The target is the ribbon-helix-helix protein CopG domain-containing protein from Candidatus Kerfeldbacteria.

Target sequence: MRIYLHDNKTQGRLERLCKRAGLEVLTHEEVMTRDTMPEGVNFFLDQVDALILEVTNPTQEIYFVLAQAMLTNKPTLCLYAKNQTPQELISYVKRRPAPRPIKTFSYTGATLIRSLTDFLIRQDPDQLEYDDIPSIKYTVRLTPKVDRYLKWISQQKKMNKADFLRDLLTTMAVEDPDFKDLKAPNSDTSAGK

Starting binder sequence: MSEEERRKIRRELYKEYLRESAELFIKYIREAMESDPEEAEKKYKKEKEELDKRYQEKVKKYQ

In silico complex, binder last:
Amino acid sequence: MRIYLHDNKTQGRLERLCKRAGLEVLTHEEVMTRDTMPEGVNFFLDQVDALILEVTNPTQEIYFVLAQAMLTNKPTLCLYAKNQTPQELISYVKRRPAPRPIKTFSYTGATLIRSLTDFLIRQDPDQLEYDDIPSIKYTVRLTPKVDRYLKWISQQKKMNKADFLRDLLTTMAVEDPDFKDLKAPNSDTSAGK
Amino acid sequence: MSEEERRKIRRELYKEYLRESAELFIKYIREAMESDPEEAEKKYKKEKEELDKRYQEKVKKYQ
Repeated sequence: MRIYLHDNKTQGRLERLCKRAGLEVLTHEEVMTRDTMPEGVNFFLDQVDALILEVTNPTQEIYFVLAQAMLTNKPTLCLYAKNQTPQELISYVKRRPAPRPIKTFSYTGATLIRSLTDFLIRQDPDQLEYDDIPSIKYTVRLTPKVDRYLKWISQQKKMNKADFLRDLLTTMAVEDPDFKDLKAPNSDTSAGK
Repeated sequence: MSEEERRKIRRELYKEYLRESAELFIKYIREAMESDPEEAEKKYKKEKEELDKRYQEKVKKYQ
């Protein structure tokens, strides 16, 4: 599934979650900077199956994209931070008769993954790789030596620490000859033997 | 006129179109909340269609 993503608030977290779920992501920045600028109205929206928009502080670009989504009946998820409701926009969306292609969800750091997953499963349950969405919290104490390494390697790879740890463990699991469960046929991680 | 100059002009036309489209949608949202939503939507679709036509005509000159 291909999605258009507009996110100026989560500092790349929403994009990483979408890519982890196996989505092809077309970002706002890519549309504005590529030589593939549409020649006609709505051209880039014809290339995506759904929109995912962070709308806590809606910009002109957000209103533009929402207008186009409404006119084309494009499935759209509008996410906004809990307690920072963009009242005018959310009231409008909620007043529309059902069925509504535009859905809204008030998120926290803890609920963002669930809101995204629920929307994506509804749109295309057969293409969503649910097991790749980071939904399990596990807490571990690190030694100072390990923490220093984690800080250093995260800077070198320009990744947050959680993304690095998940990538490391995924690689180890794929390459472990005694563990078979993650050797999936889609081969995104098939660089191991 | 060079292709680079035409591309720059098309980008400026797109930015203006984006702004005008956003303003029109915000106007529509407010009208839909204050009056008959079906009439507001009908008016919006007509005005948006006219806006789209003007944009396409402007861009066509610089292809």

All structures and binding effects described here are predicted by computer, and none has been measured.

What does Y44F do in the binder's second helix, where the tyrosine rests against the target's M70 and L71?

Predicted binding is stronger, and this design becomes the template. F44 keeps M70 and trades L71 for A67, while the binder's E41 gains contact with M70. Without its hydroxyl, the ring probably settles more easily on this nonpolar stretch of target helix.

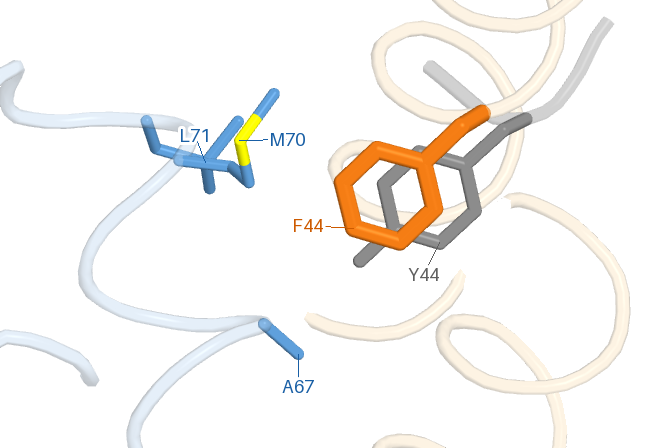
Y44F is shown by the target's A67, M70 and L71, with the old side chain gray, the new one orange and target residues blue. In every panel, a dashed line is a polar contact in that particular model; only those that persist from model to model count as bonds in the text.

How does D52W fare, replacing a second-helix aspartate that touches V41 in a target loop?

It makes predicted binding much weaker. W52 still touches V41, but the binder's Y17 loses its hydrogen bond to the target's Q68, and K48 slips off the target's A67. The bulk may disturb its neighbors, or the lost charge may matter.

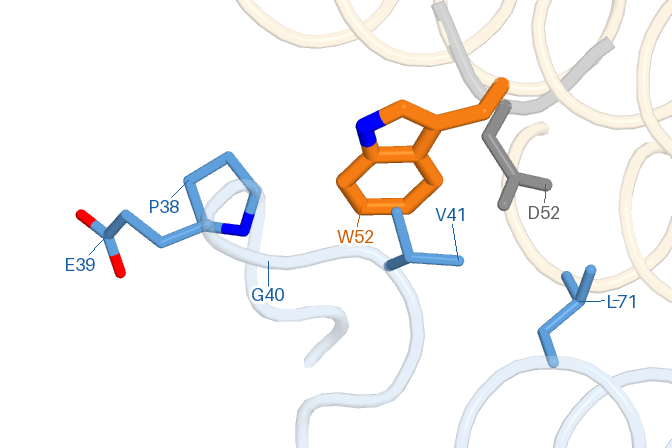
D52W is shown with the target's P38, E39, G40, V41 and L71.

What happens with E41D, which shortens a second-helix glutamate that touches the target's M70 and forms a salt bridge with its R96?

Predicted binding is far weaker. D41 keeps the salt bridge and adds a hydrogen bond to the target's Y92, but it leaves M70, and the binder's Y28 loses both M70 and Y92. Glutamate's extra carbon probably lets it pair with R96 while also covering the methionine.

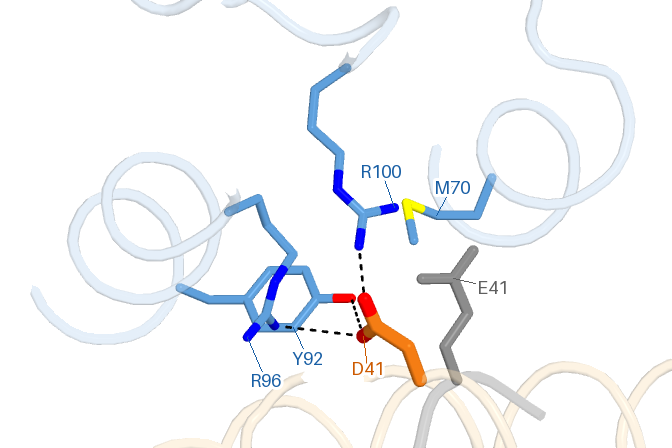
E41D is shown with the target's M70, Y92, R96 and R100.

What comes of Y28D with K45R? In the binder's first helix, Y28 touches the target's M70 and Y92 and hydrogen-bonds to the latter, while K45, in the second, lies against the target's L71.

The pair gives weaker predicted binding. D28 holds on to Y92 but not M70, and R45 exchanges L71 for a hydrogen bond to the M70 backbone. Lost nonpolar contact may be the cost, though neither change can be singled out.

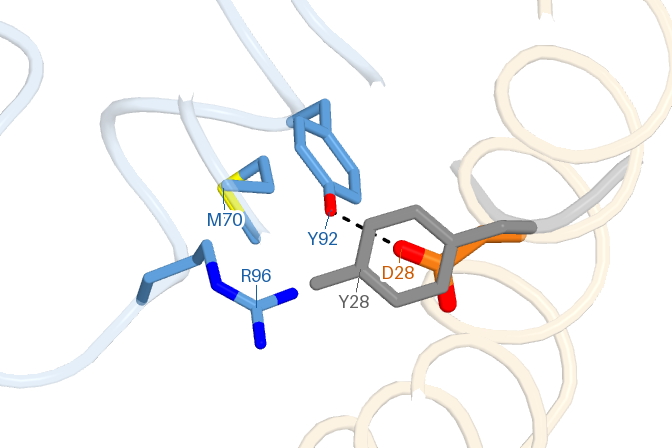
Y28D is shown with the target's M70, Y92 and R96.

And Y28Q with I29F, replacing that same tyrosine and the isoleucine beside it, which contacts the target's E88 and Y92?

Here predicted binding is much weaker. Q28 finds no lasting contact, while F29 keeps both partners and adds the target's L89. The missing ring at 28 or the rigid new one at 29 could be responsible.

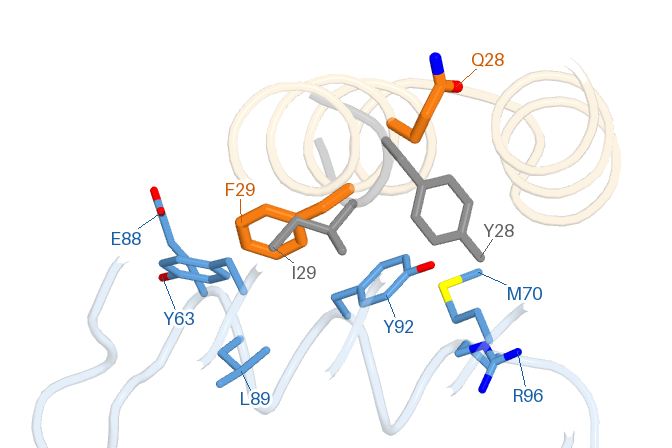
I29F and Y28Q are shown with the target's Y63, M70, E88, L89, Y92 and R96.

What is the effect of L18M plus K48I? The first-helix leucine meets the target's Q60, E61 and F64, and the second-helix lysine touches its A67 and L71 and hydrogen-bonds to Q68.

Predicted binding is about the same, so the template stays. M18 lies against the target's M32 and F64, I48 retains only L71, and the binder's Y14 gains a hydrogen bond to the backbone of the target's V41. Gains and losses may roughly cancel.

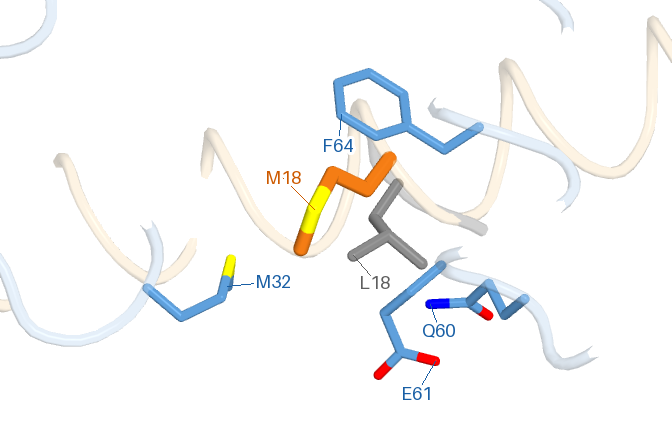
L18M is shown with the target's M32, Q60, E61 and F64.

How do M33L and F44Y do together? The binder's M33, late in the first helix, touches the target's S91, Y92 and R95, and its F44 sits on A67 and M70.

This round leaves predicted binding essentially unchanged, and neither change is kept. L33 adds the target's E88 and a backbone hydrogen bond to R95, while Y44 returns to M70 and L71. Since phenylalanine was preferred at 44 earlier, the leucine may be offsetting that reversal.

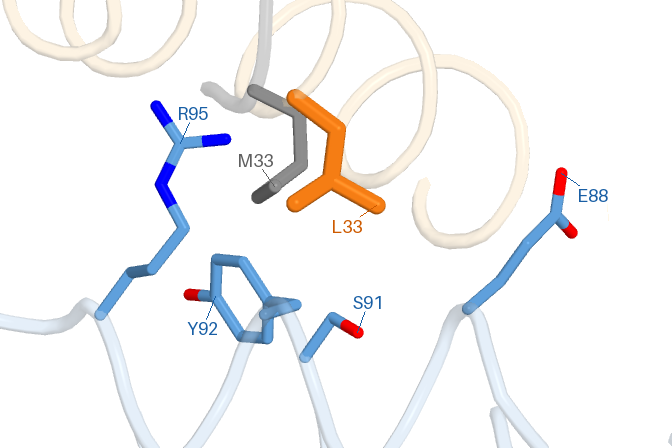
M33L is shown with the target's E88, S91, Y92 and R95.

What about I29L with K48V, where the isoleucine contacts the target's E88 and Y92, and the lysine its A67, Q68 and L71?

The result is far weaker predicted binding. L29 trades E88 for L89, V48 only grazes Q68 and L71, and the binder's E41 loses its salt bridge to the target's R96. Valine may be too short to span this gap, although the leucine could share the blame.

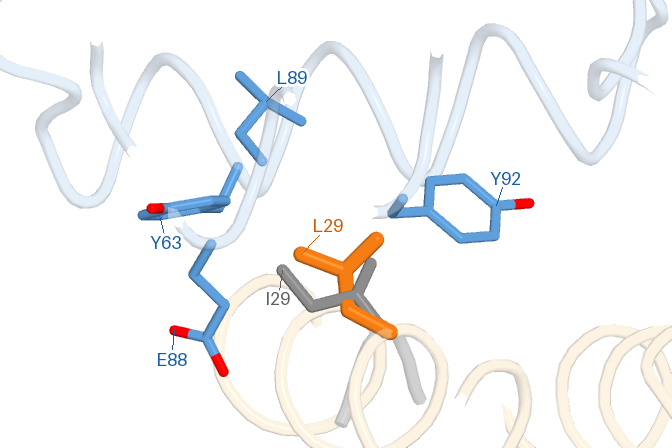
I29L is shown with the target's Y63, E88, L89 and Y92.

What follows from Y28F and K48R, which alter the binder residues that hydrogen-bond to the target's Y92 and Q68, respectively?

Predicted binding is much weaker, and the binder cannot be placed reliably on the target. Phenylalanine lacks the hydroxyl, and arginine has a broader tip than lysine, but there are no dependable contacts to show whether either difference matters.

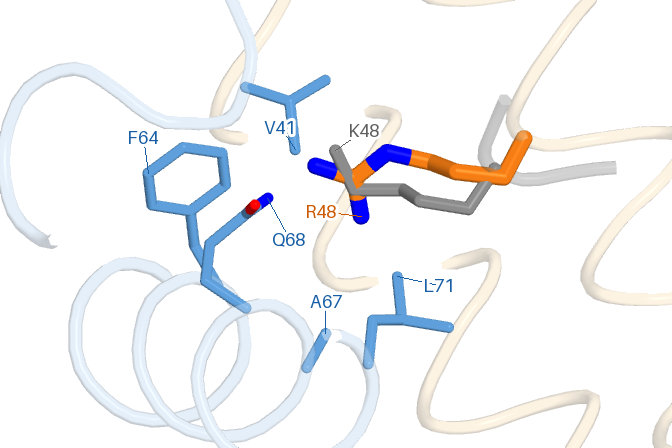
K48R is shown with the target's V41, F64, A67, Q68 and L71.

Where does M33K lead, putting a charge in place of the methionine that lies along the target's S91, Y92 and R95?

Predicted binding hardly moves, and the template is retained. K33 gives up that packing and makes just a backbone hydrogen bond to R95. The methionine's contacts therefore seem to contribute little.

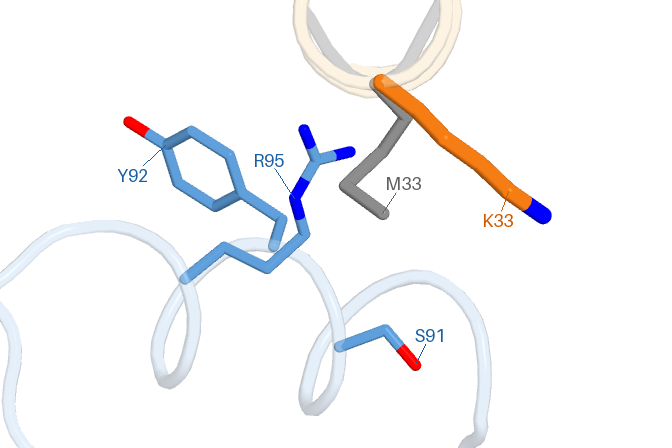
M33K is shown with the target's S91, Y92 and R95.

What does D52A do, trimming the binder aspartate next to the target's V41 down to a methyl group?

Predicted binding becomes far weaker, with no trustworthy model of the complex. Both a larger and a smaller replacement have now fared poorly, which suggests that the acidic group itself matters, beyond any crowding.

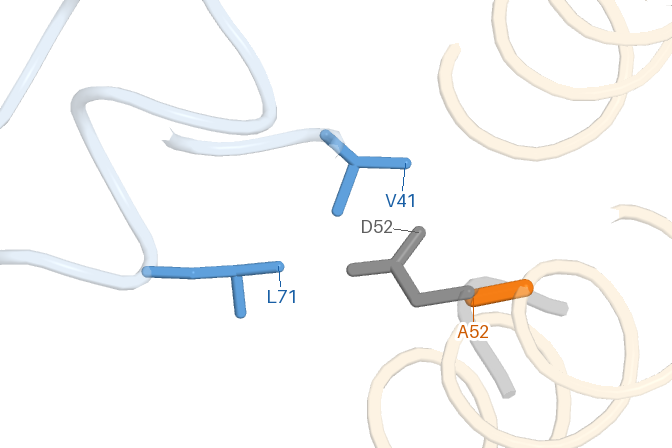
D52A is shown with the target's V41 and L71.

How does the first helix take R19F with A22R? The binder's R19 touches the target's Q60, and its A22 sits against Q60, Y63 and F64.

Much weaker binding is predicted, and again the binder's position is uncertain. Arginine may not fit where alanine lay so close to the target helix, but this is a guess, and the change at 19 may also count.

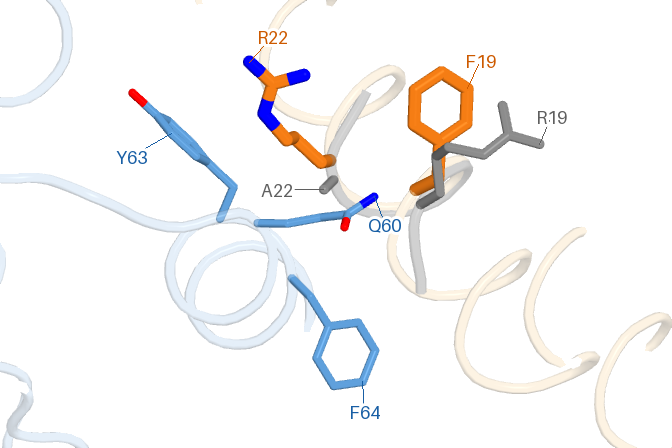
A22R and R19F are shown with the target's Q60, Y63 and F64.

What happens when Y14F joins I29M? The first-helix tyrosine lies among the target's M32, M37 and F64, and the isoleucine against its E88 and Y92.

Predicted binding is stronger, and both changes enter the template. F14 keeps the same three nonpolar partners. M29 adds the target's Y63 and L89, and the binder's F25 extends to L89 and Y92, although its Y28 lets go of M70 and Y92. Flexible methionine may fill this patch better, and F14 may benefit from shedding a hydroxyl, but their shares cannot be separated.

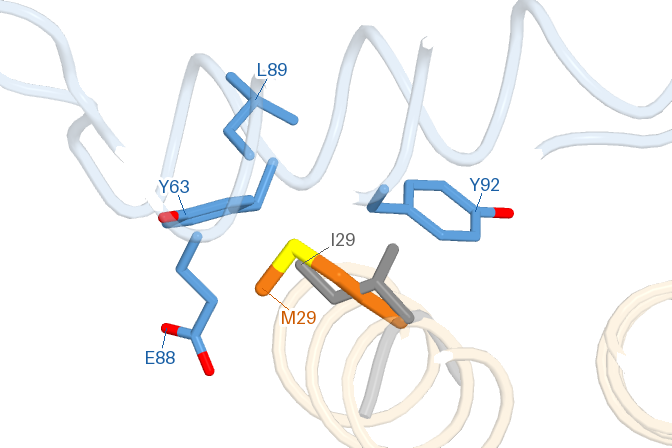
I29M is shown with the target's Y63, E88, L89 and Y92.

How does D52A behave on this template, where the binder's aspartate still touches the target's V41?

It yields weaker predicted binding, though the drop is smaller than before. A52 still reaches V41, but the binder's Y17 and Y55 no longer do. The aspartate may help hold these neighbors in position, although the contacts do not reveal how.

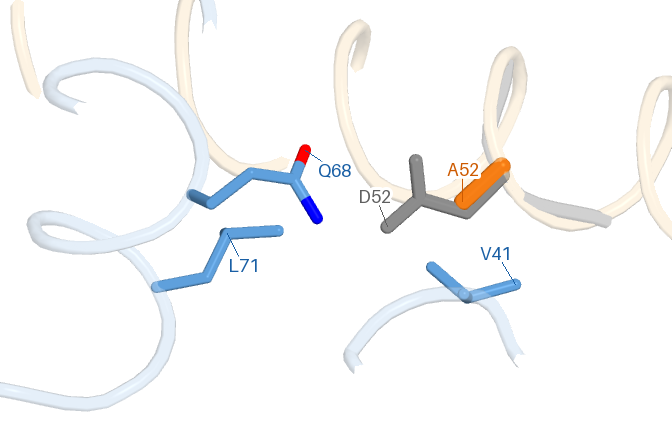
D52A is shown with the target's V41, Q68 and L71.

What do A22V and I26M bring to the first helix, where the alanine meets the target's Q60 and Y63, and the isoleucine also touches Y63?

With both, predicted binding is weaker. V22 adds the target's F64 and M26 keeps Y63, but the binder's L18 and R19 lose the target's Q60, and L18 also loses E61. The branched valine may nudge the helices apart, though the methionine could contribute.

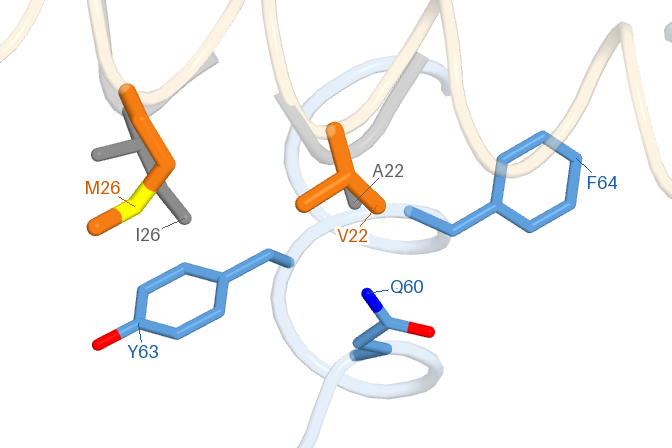
A22V and I26M are shown with the target's Q60, Y63 and F64.

The best design overall carries Y14F, I29M and Y44F. Its modelled interface is confident, and its predicted binding is much stronger than the starting binder's.

Final binder sequence: MSEEERRKIRRELFKEYLRESAELFIKYMREAMESDPEEAEKKFKKEKEELDKRYQEKVKKYQ

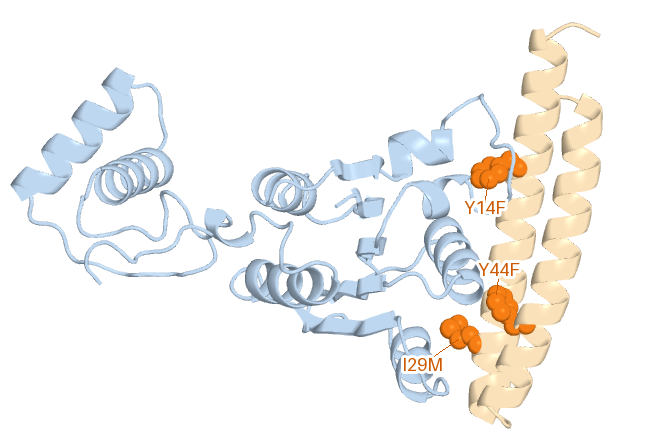
The whole final complex is shown, with the target pale blue, the binder pale orange and side chains that differ from the start as orange spheres.

So what does this target want from a binder?

The predictions favor a nonpolar core, with binder F14 against the target's M32, M37 and F64, F44 against A67 and M70, and F25 and a flexible M29 across Y63, L89 and Y92. Around it, they favor a long acid at binder position 41 to reach the target's R96, and aspartate at 52 beside its V41. The binder's Y17 and K48 both hydrogen-bond to the target's Q68, while position 33 appears tolerant.

The clearest things to avoid are shortening the binder's E41 and replacing its D52 with alanine or tryptophan. Enlarging A22, replacing Y28, and putting valine or arginine at 48 also look unfavorable, but these were tried only alongside other changes, and Y28 makes no steady target contact in the final design.